The target is a hemoglobin-like flavoprotein from Rhodobacterales.

Target sequence: MTPKQVELVETSFKAFVPVAYQTTEDFYESLFRVSPHLRGLFPKDMQGLRKKLVETLTYVVNGLRYPDALLPVVRDLGRRHKGFRVEPGYYALVSAALIESMERAMGTAFGPEVKQAWKACITFLATEMITAGEAA

Starting minibinder sequence: MSRPRLSPRQTAWLWFEYLVFSIAAEMLRRARDRASPETRELLESVEETVRFFDRLMRAIARQ

Here is the predicted structure of the unmutated complex.
Amino acid sequence: MTPKQVELVETSFKAFVPVAYQTTEDFYESLFRVSPHLRGLFPKDMQGLRKKLVETLTYVVNGLRYPDALLPVVRDLGRRHKGFRVEPGYYALVSAALIESMERAMGTAFGPEVKQAWKACITFLATEMITAGEAA
Amino acid sequence: MSRPRLSPRQTAWLWFEYLVFSIAAEMLRRARDRASPETRELLESVEETVRFFDRLMRAIARQ
Repeated sequence: MTPKQVELVETSFKAFVPVAYQTTEDFYESLFRVSPHLRGLFPKDMQGLRKKLVETLTYVVNGLRYPDALLPVVRDLGRRHKGFRVEPGYYALVSAALIESMERAMGTAFGPEVKQAWKACITFLATEMITAGEAA
Repeated sequence: MSRPRLSPRQTAWLWFEYLVFSIAAEMLRRARDRASPETRELLESVEETVRFFDRLMRAIARQ
């Protein structure tokens, strides 16, 4: 990832935040329709959970400016957590879903350069996690 | 007993949320010594959420 790509991700994410709340609401509505039995596993305060997700994602996106602090974290998770060593297929599905949601929400403001920056970000982090897990 | 369940996209998205909370928790843990009380409180909340998602992903895998 380049410094320009990090800037594009941070800037576009700020514009995406309001839509992110709607996107996560739509996701959970569909999830509980498909799998009603999961509703009992989730907290009653789903708005709180969605707010926390946006807050923590904001924190992680801001961390892209500090790779010296972020990369050891990502690598440690790849080494320690079997669930984060999963096949690149999950990263690809998340990347496609996130990018599609942002394109719908932002239209022409989500141009090819912004789209490529998000792909590069997700690929960079996924590669670091997978590589660290394989070396362990 | 196995039942028809979440699509691959839905499962990947829940896994993504688990990953995001896990990254944030570890970032906050590493910064804890210099963190404000508000940031330490956020860490505690995020750690609870990571534990929830860990249980959730295990429950989904068993079904």

All structures and binding outcomes here were predicted from modeled complexes, not measured.

The first design carried E26I in the binder's first helix, and predicted binding appeared unaffected. Glu26 had formed a salt bridge with the target's Arg80 while lying near the like-charged Asp76. Isoleucine lay against both, kept Val73 and added Leu77, so the lost attraction may have been offset by less repulsion and more nonpolar contact. The starting sequence remained the template, the best design so far and the basis for the next mutation.

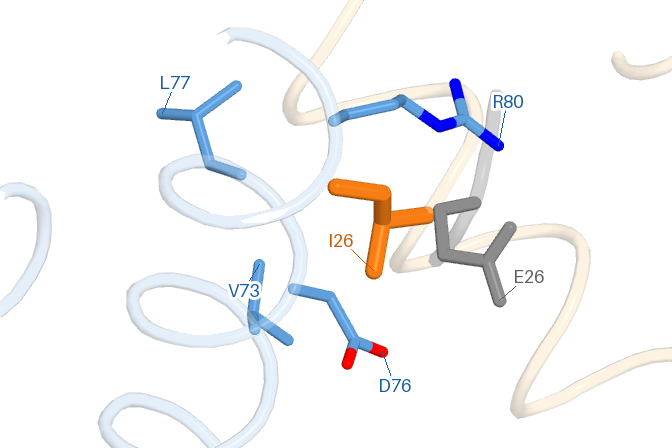
E26I beside target Val73, Asp76, Leu77 and Arg80, with the old side chain gray, the new one orange and target residues blue. In every panel, a dashed line is a polar contact in that particular model; a bond that most other predictions lack is treated as absent in the text.

For Y18N, also in the first helix, the model returned essentially unaltered binding. Tyr18 had rested against the target's Phe84, which the smaller asparagine only grazed. That ring contact seemed dispensable, and the template stayed as it was.

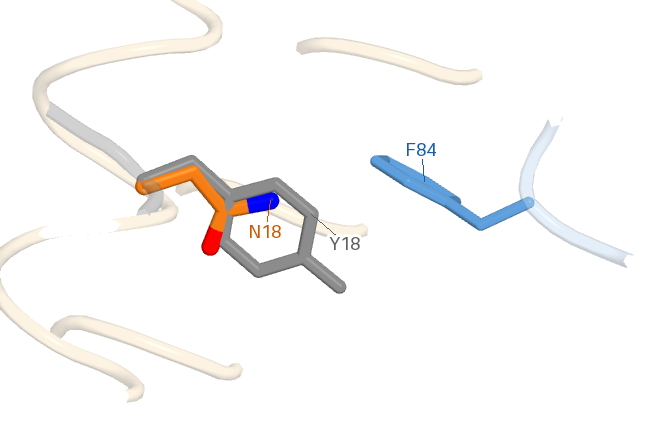
Y18N beside target Phe84.

What F53I produced, in the second helix, was far weaker predicted binding, and it was discarded. Phe53 had only brushed the target's Tyr28 and Leu49, and isoleucine made no lasting contact. Such light contacts do not explain so large a loss, though the binder's Leu6 and Ala12 also lost target contacts, suggesting a wider shift.

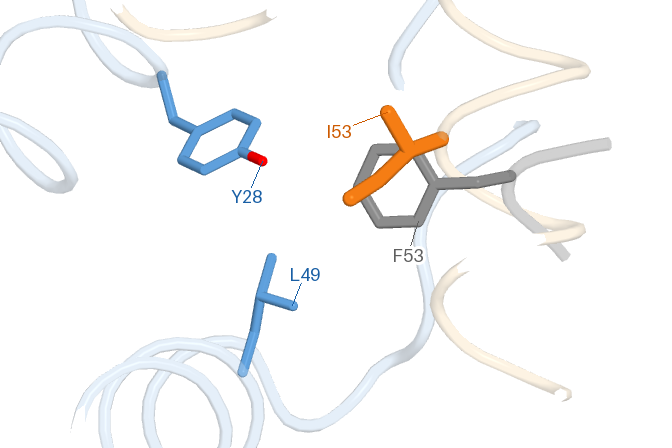
F53I with target Tyr28 and Leu49.

Taken alone, E17K in the first helix was predicted to bind far less tightly than the template. Glu17 had hydrogen-bonded to the target's Tyr28 and touched Leu53; with lysine, the binder could not be placed reliably. A long, positive side chain may suit this partly nonpolar site poorly. Glu17 stayed.

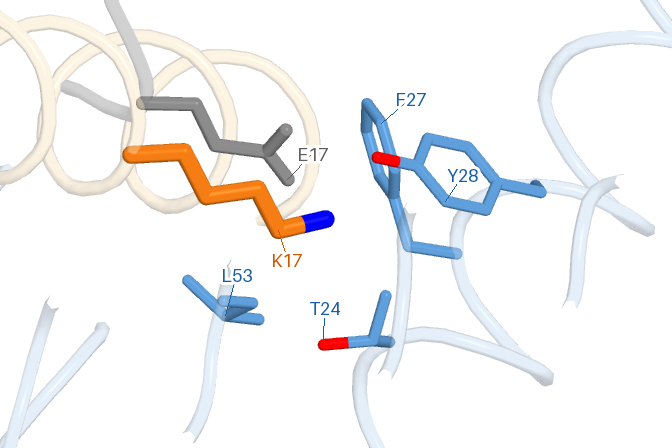
E17K among target Thr24, Phe27, Tyr28 and Leu53.

In the presence of L56E, modeled binding appeared greatly diminished. Leu56, in the second helix, had nestled against the target's Leu41 and Phe42, and the mutant gave no dependable arrangement of the complex. Burying a carboxylate against these oily side chains was probably costly, and leucine was retained.

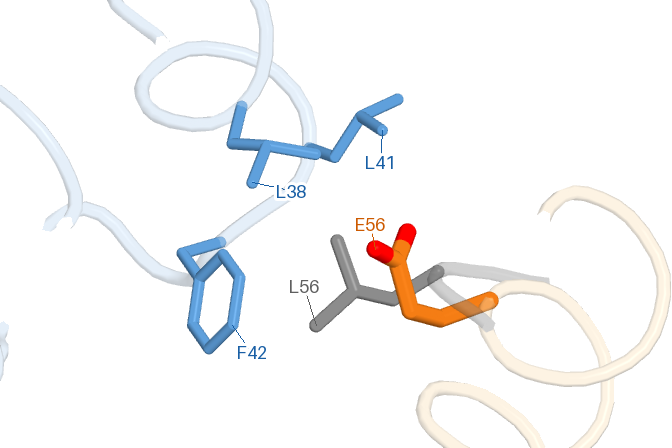
L56E with target Leu38, Leu41 and Phe42.

For E17Q, the model indicated improved binding. Glutamine preserved the hydrogen bond to the target's Tyr28 and the contact with Leu53, while the binder's Leu19 gained contact with target Tyr91. Because glutamine has nearly glutamate's shape without its charge, it may have been easier to withdraw from water. This design became the template.

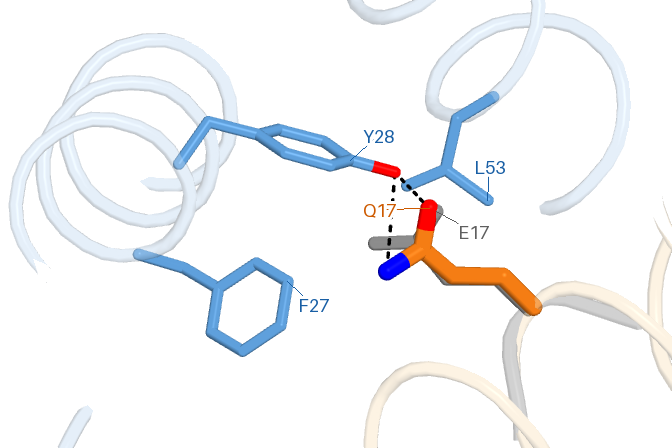
E17Q with target Phe27, Tyr28 and Leu53.

What Y18L produced was about the same predicted binding. In the new template, Tyr18 touched the target's Phe84 and hydrogen-bonded to His81; leucine kept only Phe84. As with asparagine, giving up the tyrosine seemed to cost little, but the mutation was not adopted.

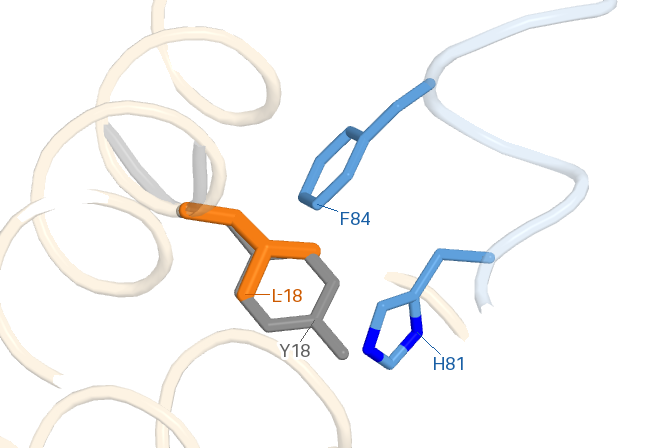
Y18L beside target His81 and Phe84.

On its own, the first-helix variant A24V was expected to bind about as tightly as the template. Valine kept alanine's contact with the target's Thr56 and also reached Tyr59. There was apparently room for the extra bulk but no reward for it, and Ala24 stayed.

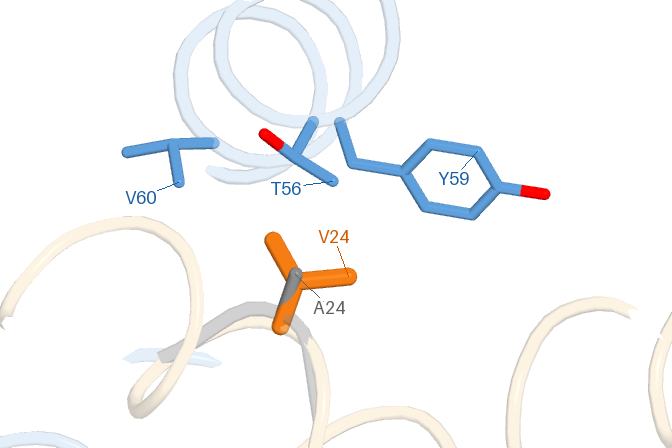
A24V with target Thr56, Tyr59 and Val60.

With E26D present, computed binding appeared unaffected. The shorter aspartate reproduced glutamate's situation on the target, touching Val73 and pairing with Arg80 while remaining near Asp76. The balance of attraction and repulsion presumably changed little, and the template was kept.

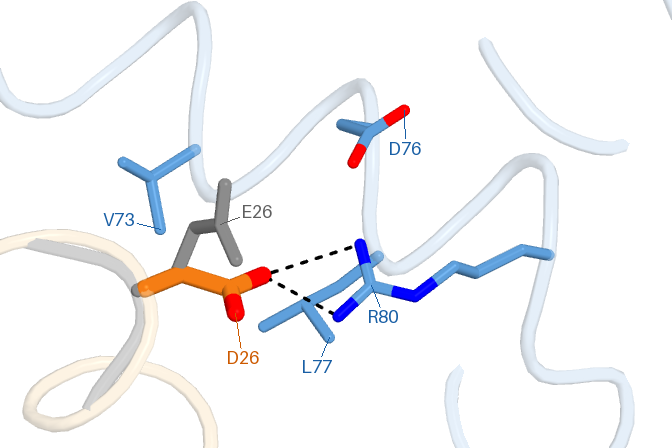
E26D with target Val73, Asp76, Leu77 and Arg80.

The model's output for Q17Y was severely impaired binding. Tyrosine still touched the target's Leu53, but hydrogen-bonded to Thr24 instead of Tyr28, and contacts shifted near the binder's N-terminus. The ring was probably too large to reproduce glutamine's fit, so Gln17 remained.

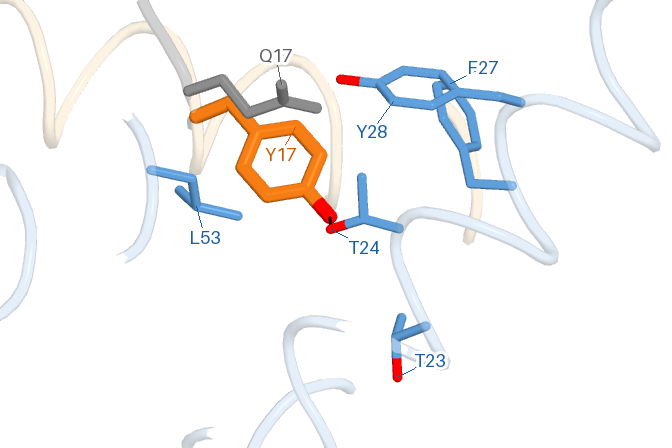
Q17Y among target Thr23, Thr24, Phe27, Tyr28 and Leu53.

What L19F brought to the first helix was weaker predicted binding. Leu19 had fitted against the target's Phe84, Tyr91 and Met129, whereas phenylalanine lost Tyr91. Both side chains are hydrophobic, which suggested that shape mattered here, with branched leucine fitting better than a flat ring. The mutation was dropped.

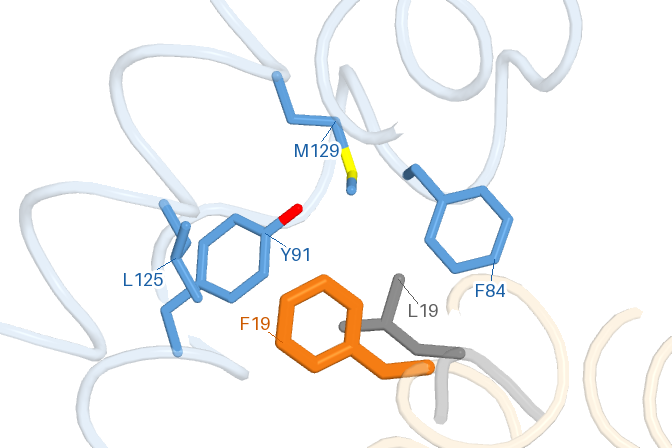
L19F with target Phe84, Tyr91, Leu125 and Met129.

As a single change, F53Y was predicted to bind more tightly than the template. Where phenylalanine had merely skimmed the target's Tyr28 and Leu49, tyrosine formed a hydrogen bond to Tyr28. The binder's Gln63 also gained one to target His37. Keeping the ring while adding a hydroxyl plausibly explained why this mutation fared so differently from F53I. The design, carrying E17Q and F53Y, became the template.

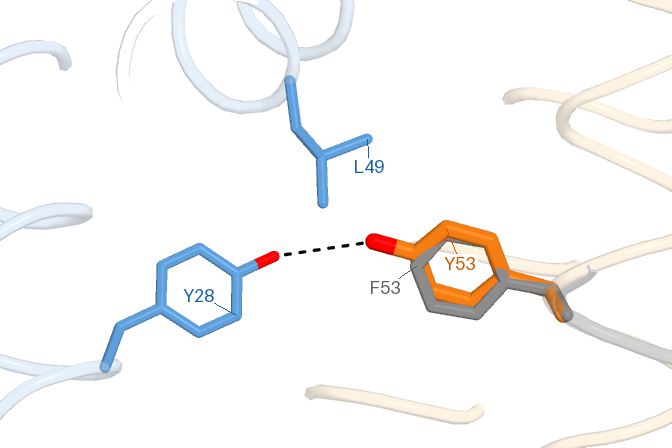
F53Y with target Tyr28 and Leu49.

In the presence of W15E, predicted binding appeared diminished. Trp15, in the first helix, had spread across the target's Phe84, Glu87, Tyr90 and Tyr91 and hydrogen-bonded to the backbone of Gly83. Glutamate bonded to the backbone of Arg85 instead and, of the aromatic partners, kept only Tyr90. The lost ring contacts probably accounted for the decline, and tryptophan stayed.

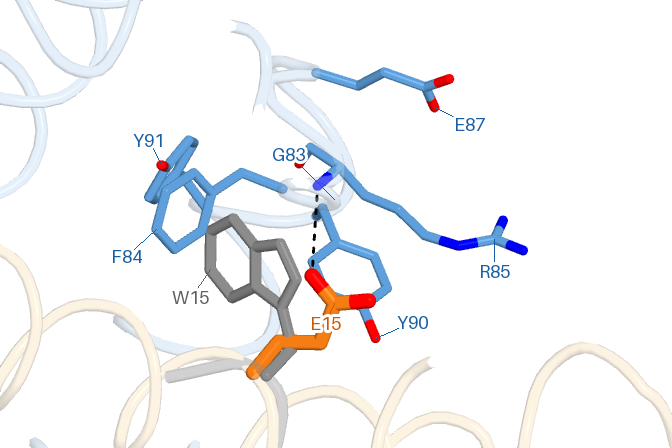
W15E among target Gly83, Phe84, Arg85, Glu87, Tyr90 and Tyr91.

For P8K, near the start of the first helix, the model reported unaltered binding. Lysine, like proline, made only glancing contact with the target's Tyr90 and Leu93, and its charge found no partner. It was not carried forward.

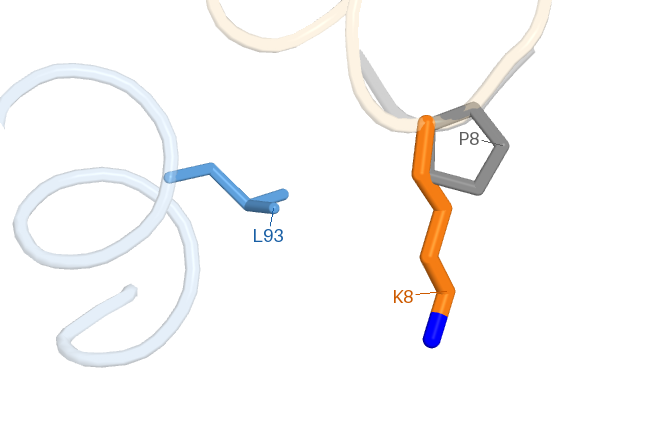
P8K beside target Leu93.

What F16Y produced was weaker modeled binding. Phe16, in the first helix, had leaned on the target's Val94, and tyrosine touched Leu98 as well. Unlike at position 53, the added hydroxyl gained no hydrogen bond to the target, so burying it among nonpolar residues may have carried a penalty. Phe16 was retained.

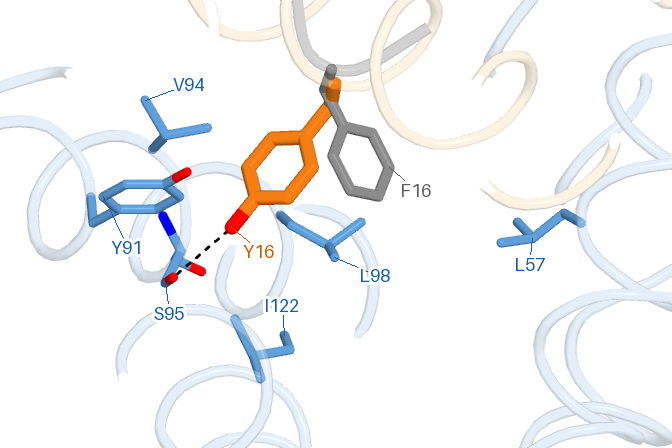
F16Y among target Leu57, Tyr91, Val94, Ser95, Leu98 and Ile122.

Taken alone, S2P was expected to bind as tightly as the template. Neither serine nor proline at this spot in the binder's N-terminal loop made sustained contact with the target, and the template stood.

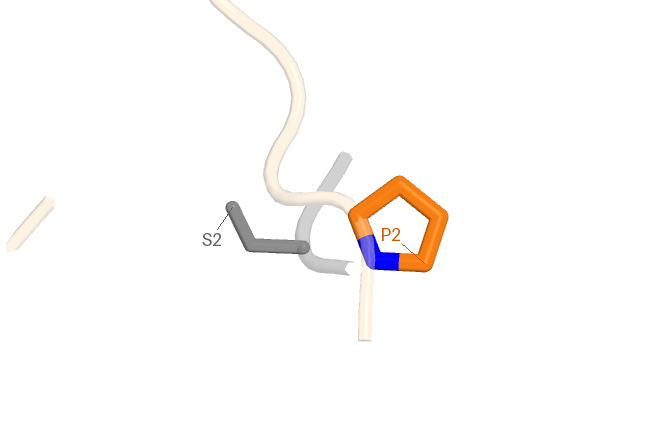
S2P, with no target residue near enough to be drawn.

With T11I in the first helix, predicted binding appeared unchanged. Isoleucine settled against the target's Tyr90, which threonine had scarcely reached. The fuller contact brought no evident benefit, and Thr11 stayed.

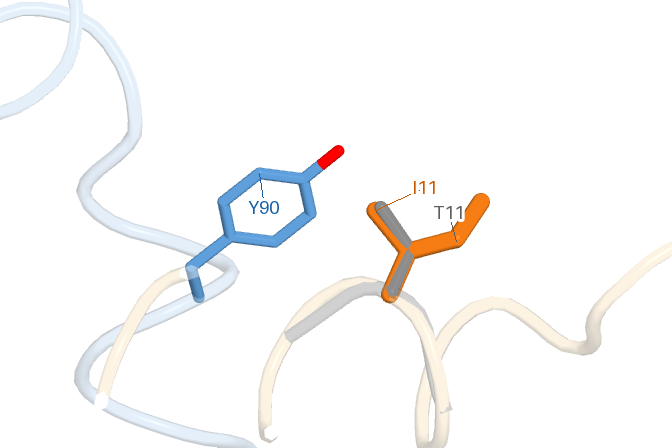
T11I beside target Tyr90.

The model's result for P8Y was essentially unaltered binding. Tyrosine turned proline's faint contacts with the target's Tyr90 and Leu93 into firmer ones. As at position 11, covering more of this surface seemed to add little, and the mutation was left out.

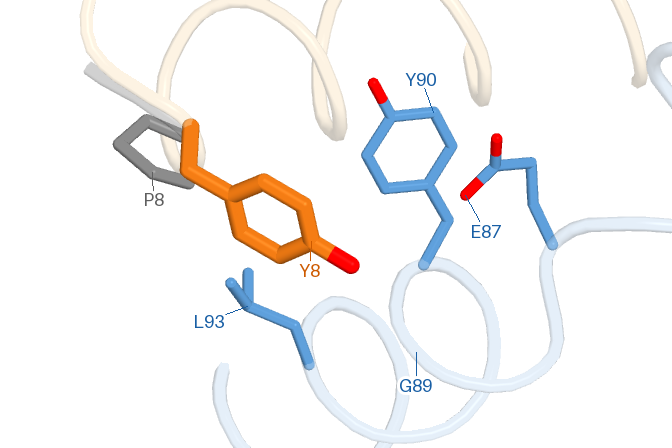
P8Y with target Glu87, Gly89, Tyr90 and Leu93.

What P8R yielded was about the same predicted binding. Arginine lay more fully against the target's Tyr90 and Leu93 than proline had, and formed a salt bridge with Glu87. Meanwhile, binder Trp15 lost contact with Glu87, and binder Leu19 with target Met129. Gains and losses may have canceled, or position 8 may simply matter little. Proline stayed.

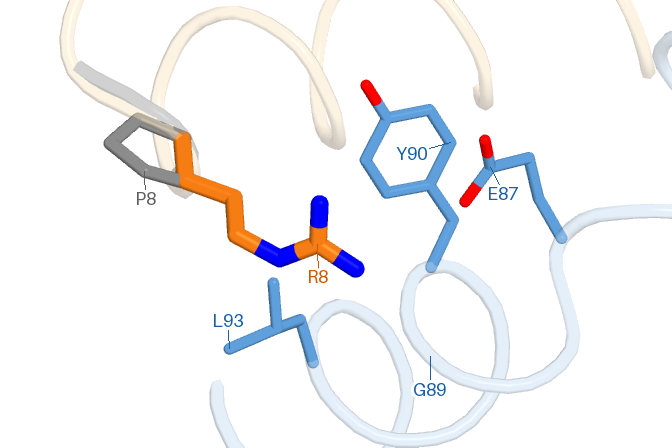
P8R with target Glu87, Gly89, Tyr90 and Leu93.

The best design overall combined E17Q and F53Y and was predicted to bind better than the starting minibinder.

Final sequence: MSRPRLSPRQTAWLWFQYLVFSIAAEMLRRARDRASPETRELLESVEETVRFYDRLMRAIARQ

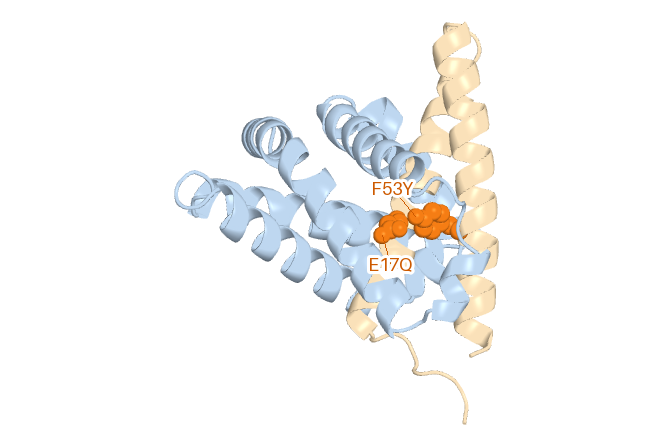
The whole final complex, with the target pale blue, the binder pale orange and the side chains changed by E17Q and F53Y as orange spheres.

The predictions favor a binder that lays a largely hydrophobic helix along this target and offers neutral hydrogen-bonding partners to the target's Tyr28. Binder position 17 did best with glutamine, less well with glutamate and far worse with lysine or tyrosine. Position 53 appeared to need an aromatic ring, preferably tyrosine's, and fared poorly with isoleucine.

Around that polar site, the predictions favor closely fitted nonpolar side chains: Trp15 against the target's Phe84, Tyr90 and Tyr91, Phe16 against its Val94, Leu19 among its Phe84, Tyr91 and Met129, and Leu56 against its Phe42. They argue against glutamate at binder positions 15 and 56, an added hydroxyl at 16 and phenylalanine at 19. Binder positions 2, 8, 11, 18, 24 and 26 tolerated the mutations tried, but extra contacts there, even a new salt bridge, did not improve predicted binding. Other interface residues of the binder, including Trp13, Phe21, Met27 and Phe52, were never varied, so their preferences remain unknown.